# A nanobody against a mycobacterial Usp family protein

The starting design is a 122-residue nanobody modelled against a putative Usp family protein from Mycobacteriales. Its CDR1 and CDR2 loops sit against a target helix, while CDR3 reaches the neighbouring strands. All structures and binding outcomes here come from computation, not experiment.

Target sequence: MSVILSYVPTVEGRGALAFGFSEAHMRATDLVVIADGNSASADGFEAELQSAREEADAAGVDYRIARNEPGRSHADNLIDASYDSAAELLVLGMRRRSPVGKLLMGSVAQRVLLEAQCPVVGVKPPVAAEV

Starting nanobody: QVQLQESGGGLVQAGGSLRLSCAASGNIGSIYKMGWYRQAPGKEREFVASIYSNGRTDYADSVKGRFTISRDNAKNTVYLQMNSLKPEDTAVYYCAVWVNVPGRPPSLDGYWGQGTQVTVSS

Co-folded model of the target and the binder:
């Protein structure tokens, strides 16, 4: 069984990382990371994953970064993964709604919530901690 | 270990039709998605069509209305009916499958066939 983690290089995508590792830890599963486009090749991506793993106290969680399928969108790759019976949960990041505007569900989150064949959880970024 | 064998390729005149077949064998568990991709000389491999275990289909815009994907679950076989063929459809066509294997994590890379040549003459 696996937890699927959607990664995009945004505040909401990064905000879901630790939750994804925590869920995989609690469920005793591995974690499959599906990154948007070339996000997995971005500087610091691997370090970001390791930091989230440590934050979640999930050092025992094995993870891998899934290769994007040619000619398929990020949403397509996530939905495809949800058809695998080993996919226990799909984790994706969501924006918090601002008081003066609305940054609602993006097209990826909307498609995944409507079309995925496994449970989906939307994770809002942590409220910024006071330093 | 999954093996894929494509067949049905060949030479056809523009406006003609071909039907490709791809049979999957080996330790396949259950196949949740099957698809067709193509690669013309000097170009990157591109998506053509896919079909899911629940019957959903997706098509590249360039082939919509001309190509039809179907599957026979009992034979673990996917088909591509290609109608109204154009010279730009000339490519090596690859089938690919995505499988659930008990005791394994999701395989998102898929298994790929060796390819079958389709040539459309003007």
């Amino acid at each position: 069984m696996s937890v699927i983690l959607s990664y995009v290089p945004t505040v909401e995508g990064r905000g879901a990382l630790a939750f994804g590792f925590s869920e995989a830890h609690m469920r005793a599963t591995d974690l499959v990371v599906i990154a948007d486009g070339n996000s997995a090749s971005a500087d610091g991506f691997e370090a970001e994953l390791q930091s989230a793993r440590e934050e979640a106290d999930a050092a025992g969680v094995d993870y891998r970064i899934a290769r994007n399928e040619p000619g398929r969108s990020h949403a397509d790759n996530l939905i495809d993964a949800s058809y695998d019976s080993a996919a226990e949960l799909l984790v994706l990041g969501m924006r918090r709604r601002s008081p003066v505007g609305k940054l609602l569900m993006g097209s990826v989150a909307q498609r995944v919530l409507l079309e995925a064949q496994c449970p989906v959880v939307g994770v809002k970024p942590p409220v910024a901690a006071e330093v | 270990q999954v093996q894929l064998q494509e067949s049905g390729g060949g030479l056809v005149q523009a406006g003609g039709s071909l039907r490709l077949s791809c049979a999957a064998s080996g330790n396949i568990g259950s196949i949740y998605k099957m698809g067709w991709y193509r690669q013309a000389p000097g170009k990157e491999r591109e998506f053509v069509a896919s079909i899911y275990s629940n019957g959903r289909t997706d098509y590249a815009d360039s082939v919509k209305g001309r190509f039809t994907i179907s599957r026979d679950n009992a034979k673990n076989t996917v088909y591509l009916q290609m109608n109204s063929l154009k010279p730009e459809d000339t490519a090596v066509y690859y089938c690919a499958v995505w499988v659930n294997v008990p005791g394994r994590p999701p395989s998102l890379d898929g298994y790929w066939g060796q390819g079958t040549q389709v040539t459309v003459s003007s």

Numbering is sequential along each chain and follows no antibody scheme. Residues belong to the nanobody unless marked as the target's.

Y32, Y52 and N54 gather around target Y83. K33 and D58 form salt bridges nearby, and P106 and L108 lie against the strands. Each variant is made from the template, the best design so far, and compared with it.

## CDR1 and CDR2 at the helix

Q: Y32 rests against target Y83 and D84, while R56 pairs with target E115 near target R111. Does Y32→E + R56→S raise predicted binding?

A: It doesn't; it lowers it. The variant has no reliable pose. Glutamate may be repelled by target D84, and serine cannot keep the salt bridge, so either mutation could be responsible.

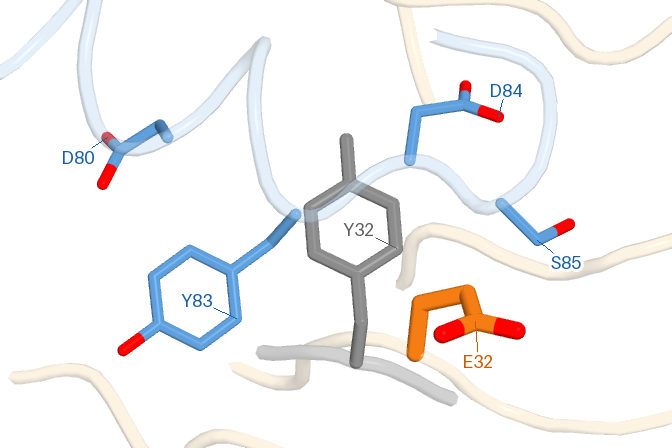
Y32→E beside target Y83 and D84, with the old side chain gray, the new one orange and target residues blue. Throughout, dashed lines are the polar contacts of just the one model drawn; the text goes by what most predictions agree on, which may be fewer bonds.

Q: Next to Y32, K33 forms salt bridges with target E69 and D80. Would Y32→N + K33→W be expected to bind better or worse than the template?

A: Worse. The nanobody cannot be placed with confidence. Losing both a ring against target Y83 and a positive charge between two acids is a plausible cause.

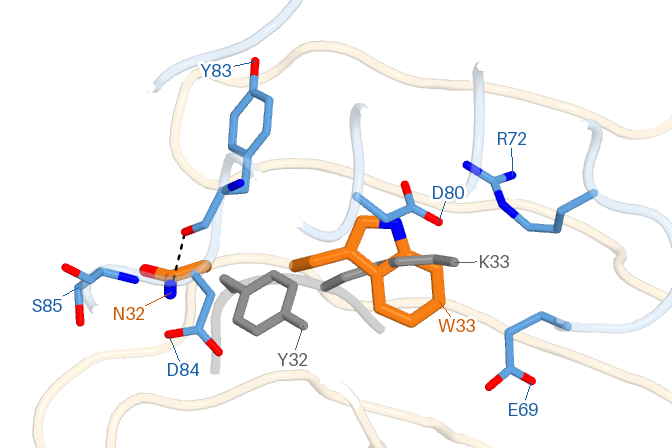
Y32→N + K33→W near target E69, D80, Y83 and D84.

Q: Y52 hydrogen-bonds to target R72 and D80 and lies against target Y83, while D109 has no steady partner. What is the predicted outcome of Y52→S + D109→F?

A: Impaired binding, with no dependable pose. Serine is probably too short to supply tyrosine's packing and hydrogen bonds, although the new phenylalanine may also matter.

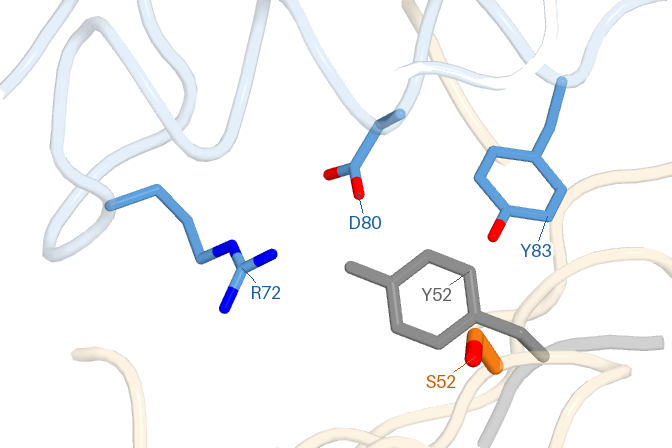
Y52→S beside target R72, D80 and Y83.

## The strands and the helix rim

Q: R56 pairs with target E115. P106 touches target S2, D84 and A86, and its backbone hydrogen-bonds to target R64. Is R56→K + P106→L a predicted downgrade?

A: No, a large upgrade, and this variant becomes the template. K56 keeps the salt bridge. L106 keeps the backbone bond and now reaches target I4 and V32. Covering these nonpolar side chains with leucine is the likeliest reason for the gain, though neither mutation is tested alone.

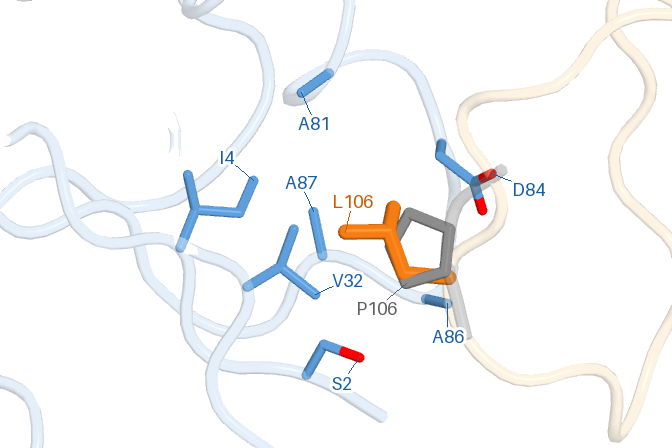
P106→L among target S2, I4, V32 and D84.

Q: N54 touches and hydrogen-bonds to target Y83, and D58 forms a salt bridge with target R72. Is modelled binding up, down or flat after N54→T + D58→S?

A: Flat, so the template stays. T54 keeps the same interactions, S58 hydrogen-bonds to target R72, and R104 gains a salt bridge with target D84. That bridge, and less repulsion from target D76 and D80, may offset the lost charge pair.

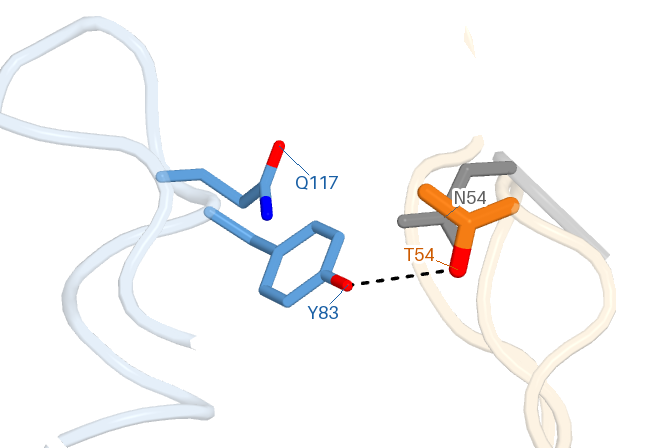
N54→T near target Y83 and Q117.

Q: Y32 lies against target Y83 and D84, while S107 only grazes target R64 and D84. How does Y32→F + S107→A change predicted affinity?

A: It probably leaves it unchanged, and neither mutation is kept. F32 packs as tyrosine does, suggesting that the hydroxyl is dispensable. N100 and the A107 backbone now hydrogen-bond to target D84, while L108 trades target I34 and A81 for target R64.

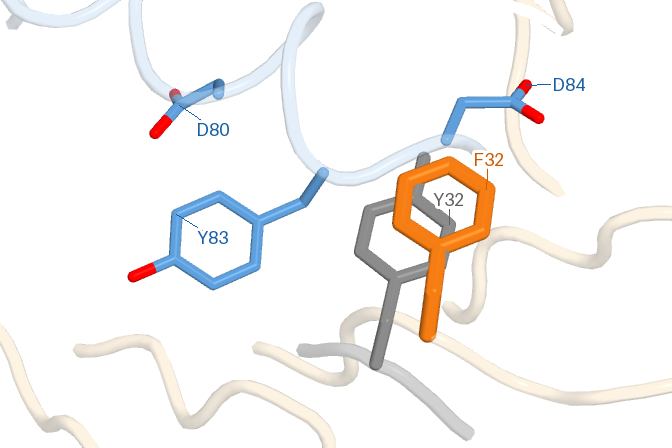
Y32→F beside target D80, Y83 and D84.

Q: K56 pairs with target E115, and L108 nestles against target I34 and A81. Does K56→S + L108→V raise computed binding?

A: It doesn't; it lowers it sharply. S56 loses the salt bridge and merely brushes target Y83, while V108 meets target A66 instead. The previous variant tolerates a change of partners at 108, so the cost may lie in valine's smaller surface, the missing charge, or both.

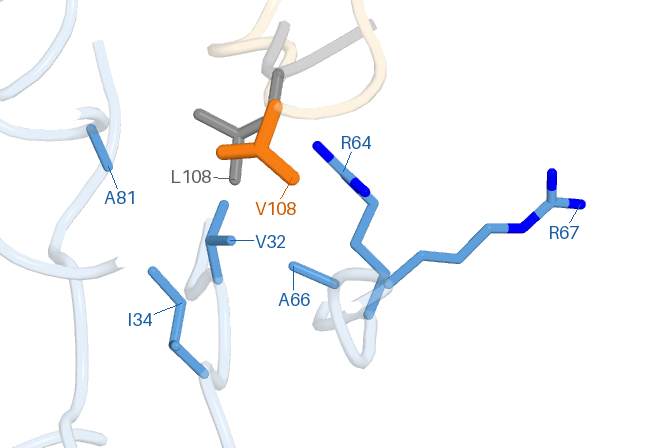
L108→V near target I34, A66 and A81.

Q: N100 touches target S85 and hydrogen-bonds to its backbone, while L106 sits among target S2, I4, V32 and D84. Is N100→I + L106→V predicted to bind better or worse than the template?

A: Far worse, and no trustworthy pose emerges. Isoleucine's side chain cannot form the hydrogen bond, and valine may fall short of the nonpolar patch.

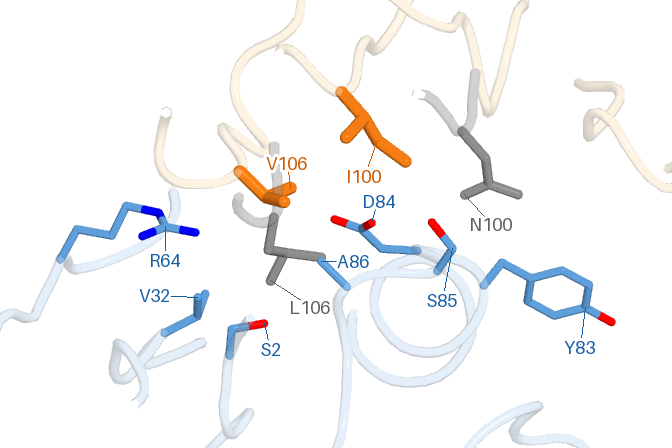
N100→I + L106→V near target S2, V32, D84 and S85.

Q: P105 just skims target A86, while L106 covers target I4 and V32. Should P105→I + L106→S count as a predicted downgrade?

A: Yes, a large one. I105 takes over leucine's packing partners and the backbone bond to target R64, while the S106 backbone bonds to target D84. These contacts do not explain the drop. Rearranging the loop or losing proline's stiffness may carry a cost.

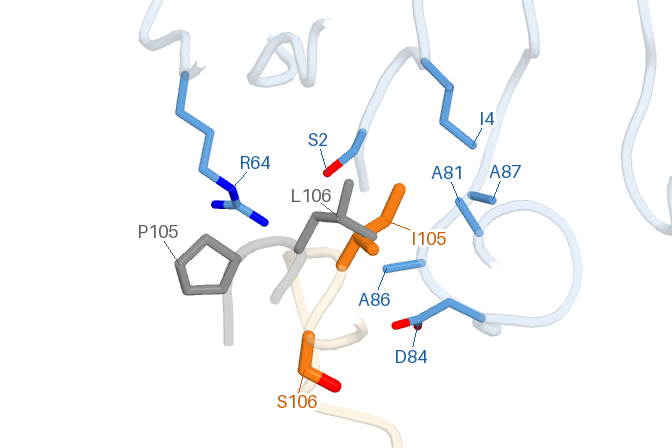
P105→I + L106→S near target S2, I4, R64 and D84, with the old binder laid onto the new pose.

## Across the helix and its flanks

Q: Y32 contacts target Y83 and D84, and L108 contacts target I34 and A81. After Y32→F + L108→D, is predicted binding up, down or flat?

A: Far down, with no convincing pose. Since F32 is tolerated in an earlier variant, suspicion falls on D108, which brings a charge to a nonpolar surface.

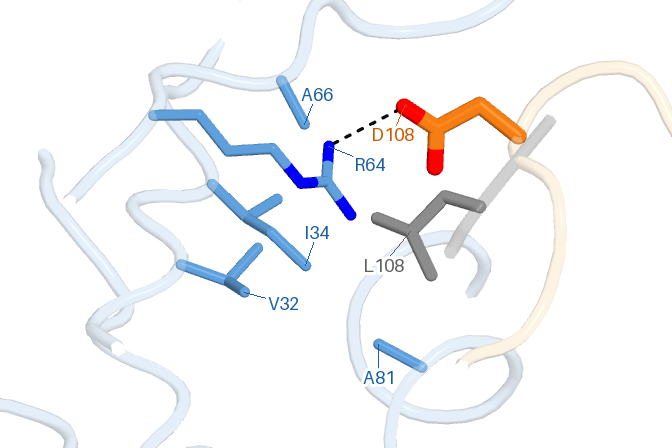
L108→D near target V32, I34 and A81.

Q: Y32 leans on target Y83 and D84, whereas R104 hardly reaches target A86. How does Y32→H + R104→W change modelled affinity?

A: It probably lowers it greatly. The pose is too uncertain for contacts to explain why. Histidine may pack less well than a larger, less polar ring, or tryptophan may disturb CDR3.

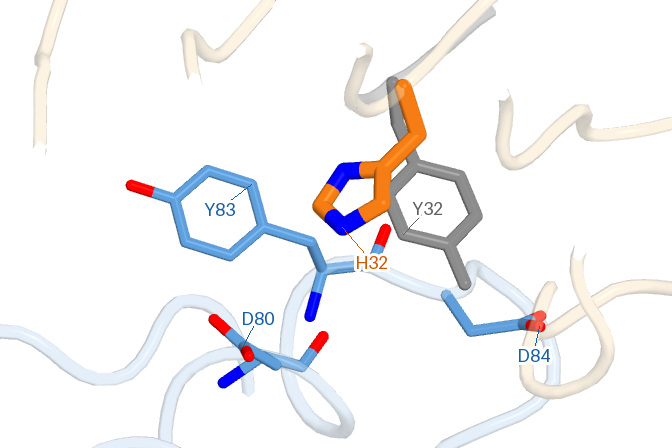
Y32→H beside target D80, Y83 and D84, with the variant laid onto the earlier design's pose.

Q: S53 lightly touches target Y83, and D58 pairs with target R72. Does S53→R + D58→Y raise predicted binding?

A: No, it lowers it steeply, and the nanobody finds no reliable placement. Serine is tolerated at 58, so crowding by one or both larger side chains seems likelier than loss of the salt bridge alone.

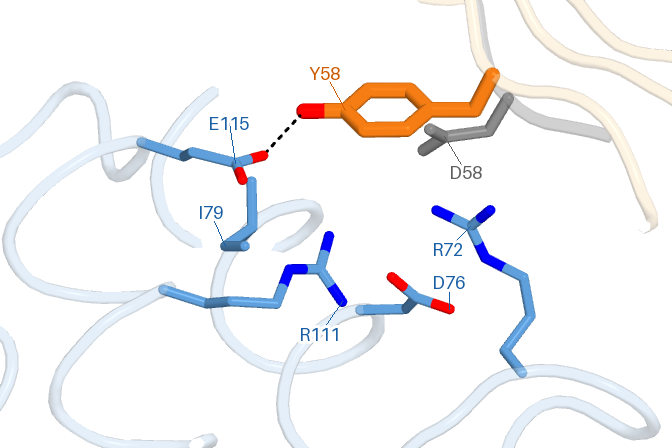
D58→Y near target R72, D76 and I79.

Q: K56 bridges to target E115, and L108 rests on target I34 and A81. Would K56→G + L108→D be expected to bind better or worse than the template?

A: Much worse. The pose shifts, the salt bridge disappears and D108 has no steady partner. L106 also loses target I4 and its bond to target R64. Despite new contacts elsewhere, aspartate again seems ill suited to 108, though glycine may contribute.

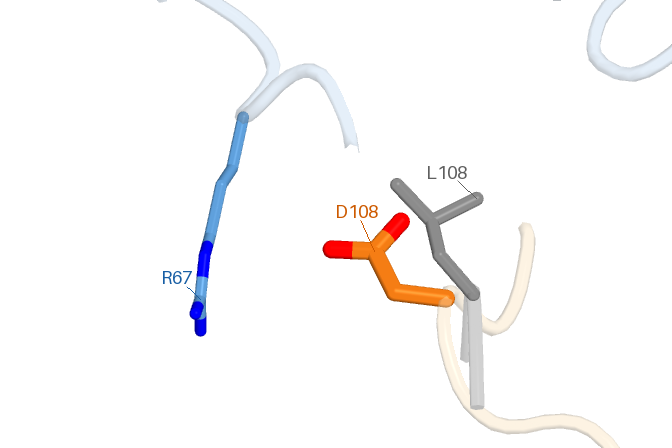
L108→D with target R67, the old binder laid onto the new pose.

Q: P105 grazes target A86, and L106 fits against target S2, I4, V32 and D84. What is the computed outcome of P105→E + L106→Y?

A: Severely impaired binding, without a dependable pose. Tyrosine may be too bulky for leucine's place, while glutamate removes a rigid proline and adds negative charge in an already acidic region.

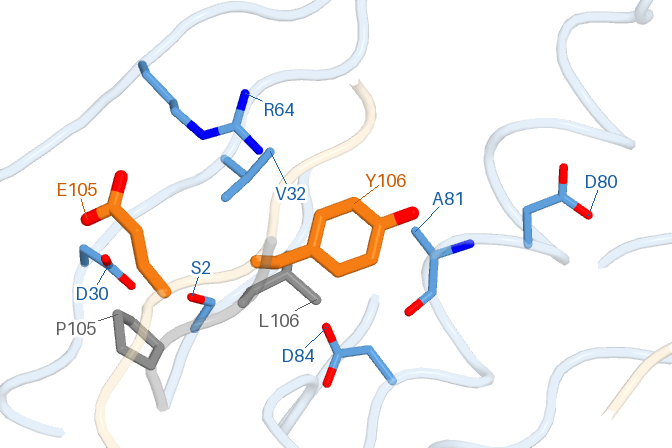
P105→E + L106→Y near target S2, V32, R64 and D84.

Q: In the template, K33 forms a salt bridge with target D80, and N100 hydrogen-bonds to the backbone of target S85. Is K33→R + N100→S a predicted downgrade?

A: No, an upgrade, and it becomes the template. R33 pairs with both target E69 and D80, as lysine does in the starting design. S100 keeps the backbone bond and adds a hydrogen bond to target D84. Arginine's broad charged group and serine's compact hydroxyl may both suit this acidic surface, but their effects cannot be separated.

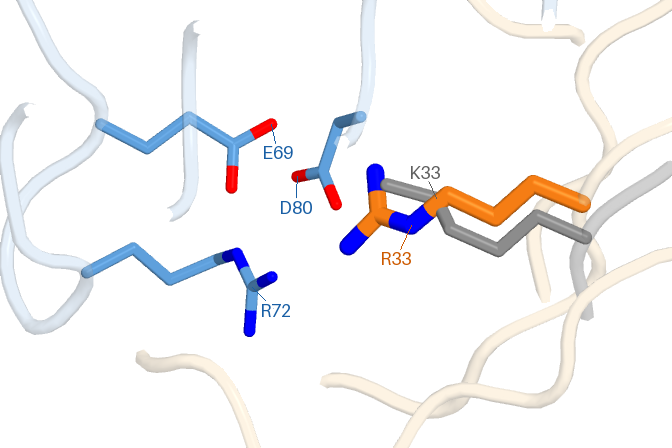
K33→R among target E69, R72 and D80.

## The whole interface

The best design carries K33→R + R56→K + N100→S + P106→L. It is predicted to bind far better than the starting nanobody, and its modelled interface is moderately confident.

Final nanobody: QVQLQESGGGLVQAGGSLRLSCAASGNIGSIYRMGWYRQAPGKEREFVASIYSNGKTDYADSVKGRFTISRDNAKNTVYLQMNSLKPEDTAVYYCAVWVSVPGRPLSLDGYWGQGTQVTVSS

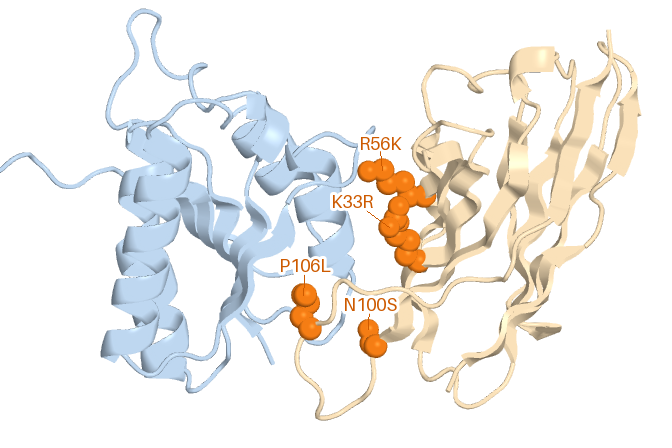
The final complex, with the target pale blue, the binder pale orange and side chains that differ from the start as orange spheres.

Because every variant pairs mutations, preferences at single positions are inferences. At the strands, the predictions favor leucine at 106 against target I4 and V32, and leucine at 108 against target I34 and A81. Along the helix, they favor tyrosine or phenylalanine at 32 and tyrosine at 52, both against target Y83.

Among the polar contacts, they favor arginine at 33 between target E69 and D80, together with serine at 100 beside target D84 and S85. Small hydrogen-bonding side chains suffice at 54 and 58. A positive charge at 56 seems worth keeping, although it has no steady contact in the final model.

The predictions argue against shortening either leucine, putting a bulky ring at 106 or an acid at 108, replacing the tyrosines at 32 and 52 with smaller polar residues, and enlarging 53 and 58 together.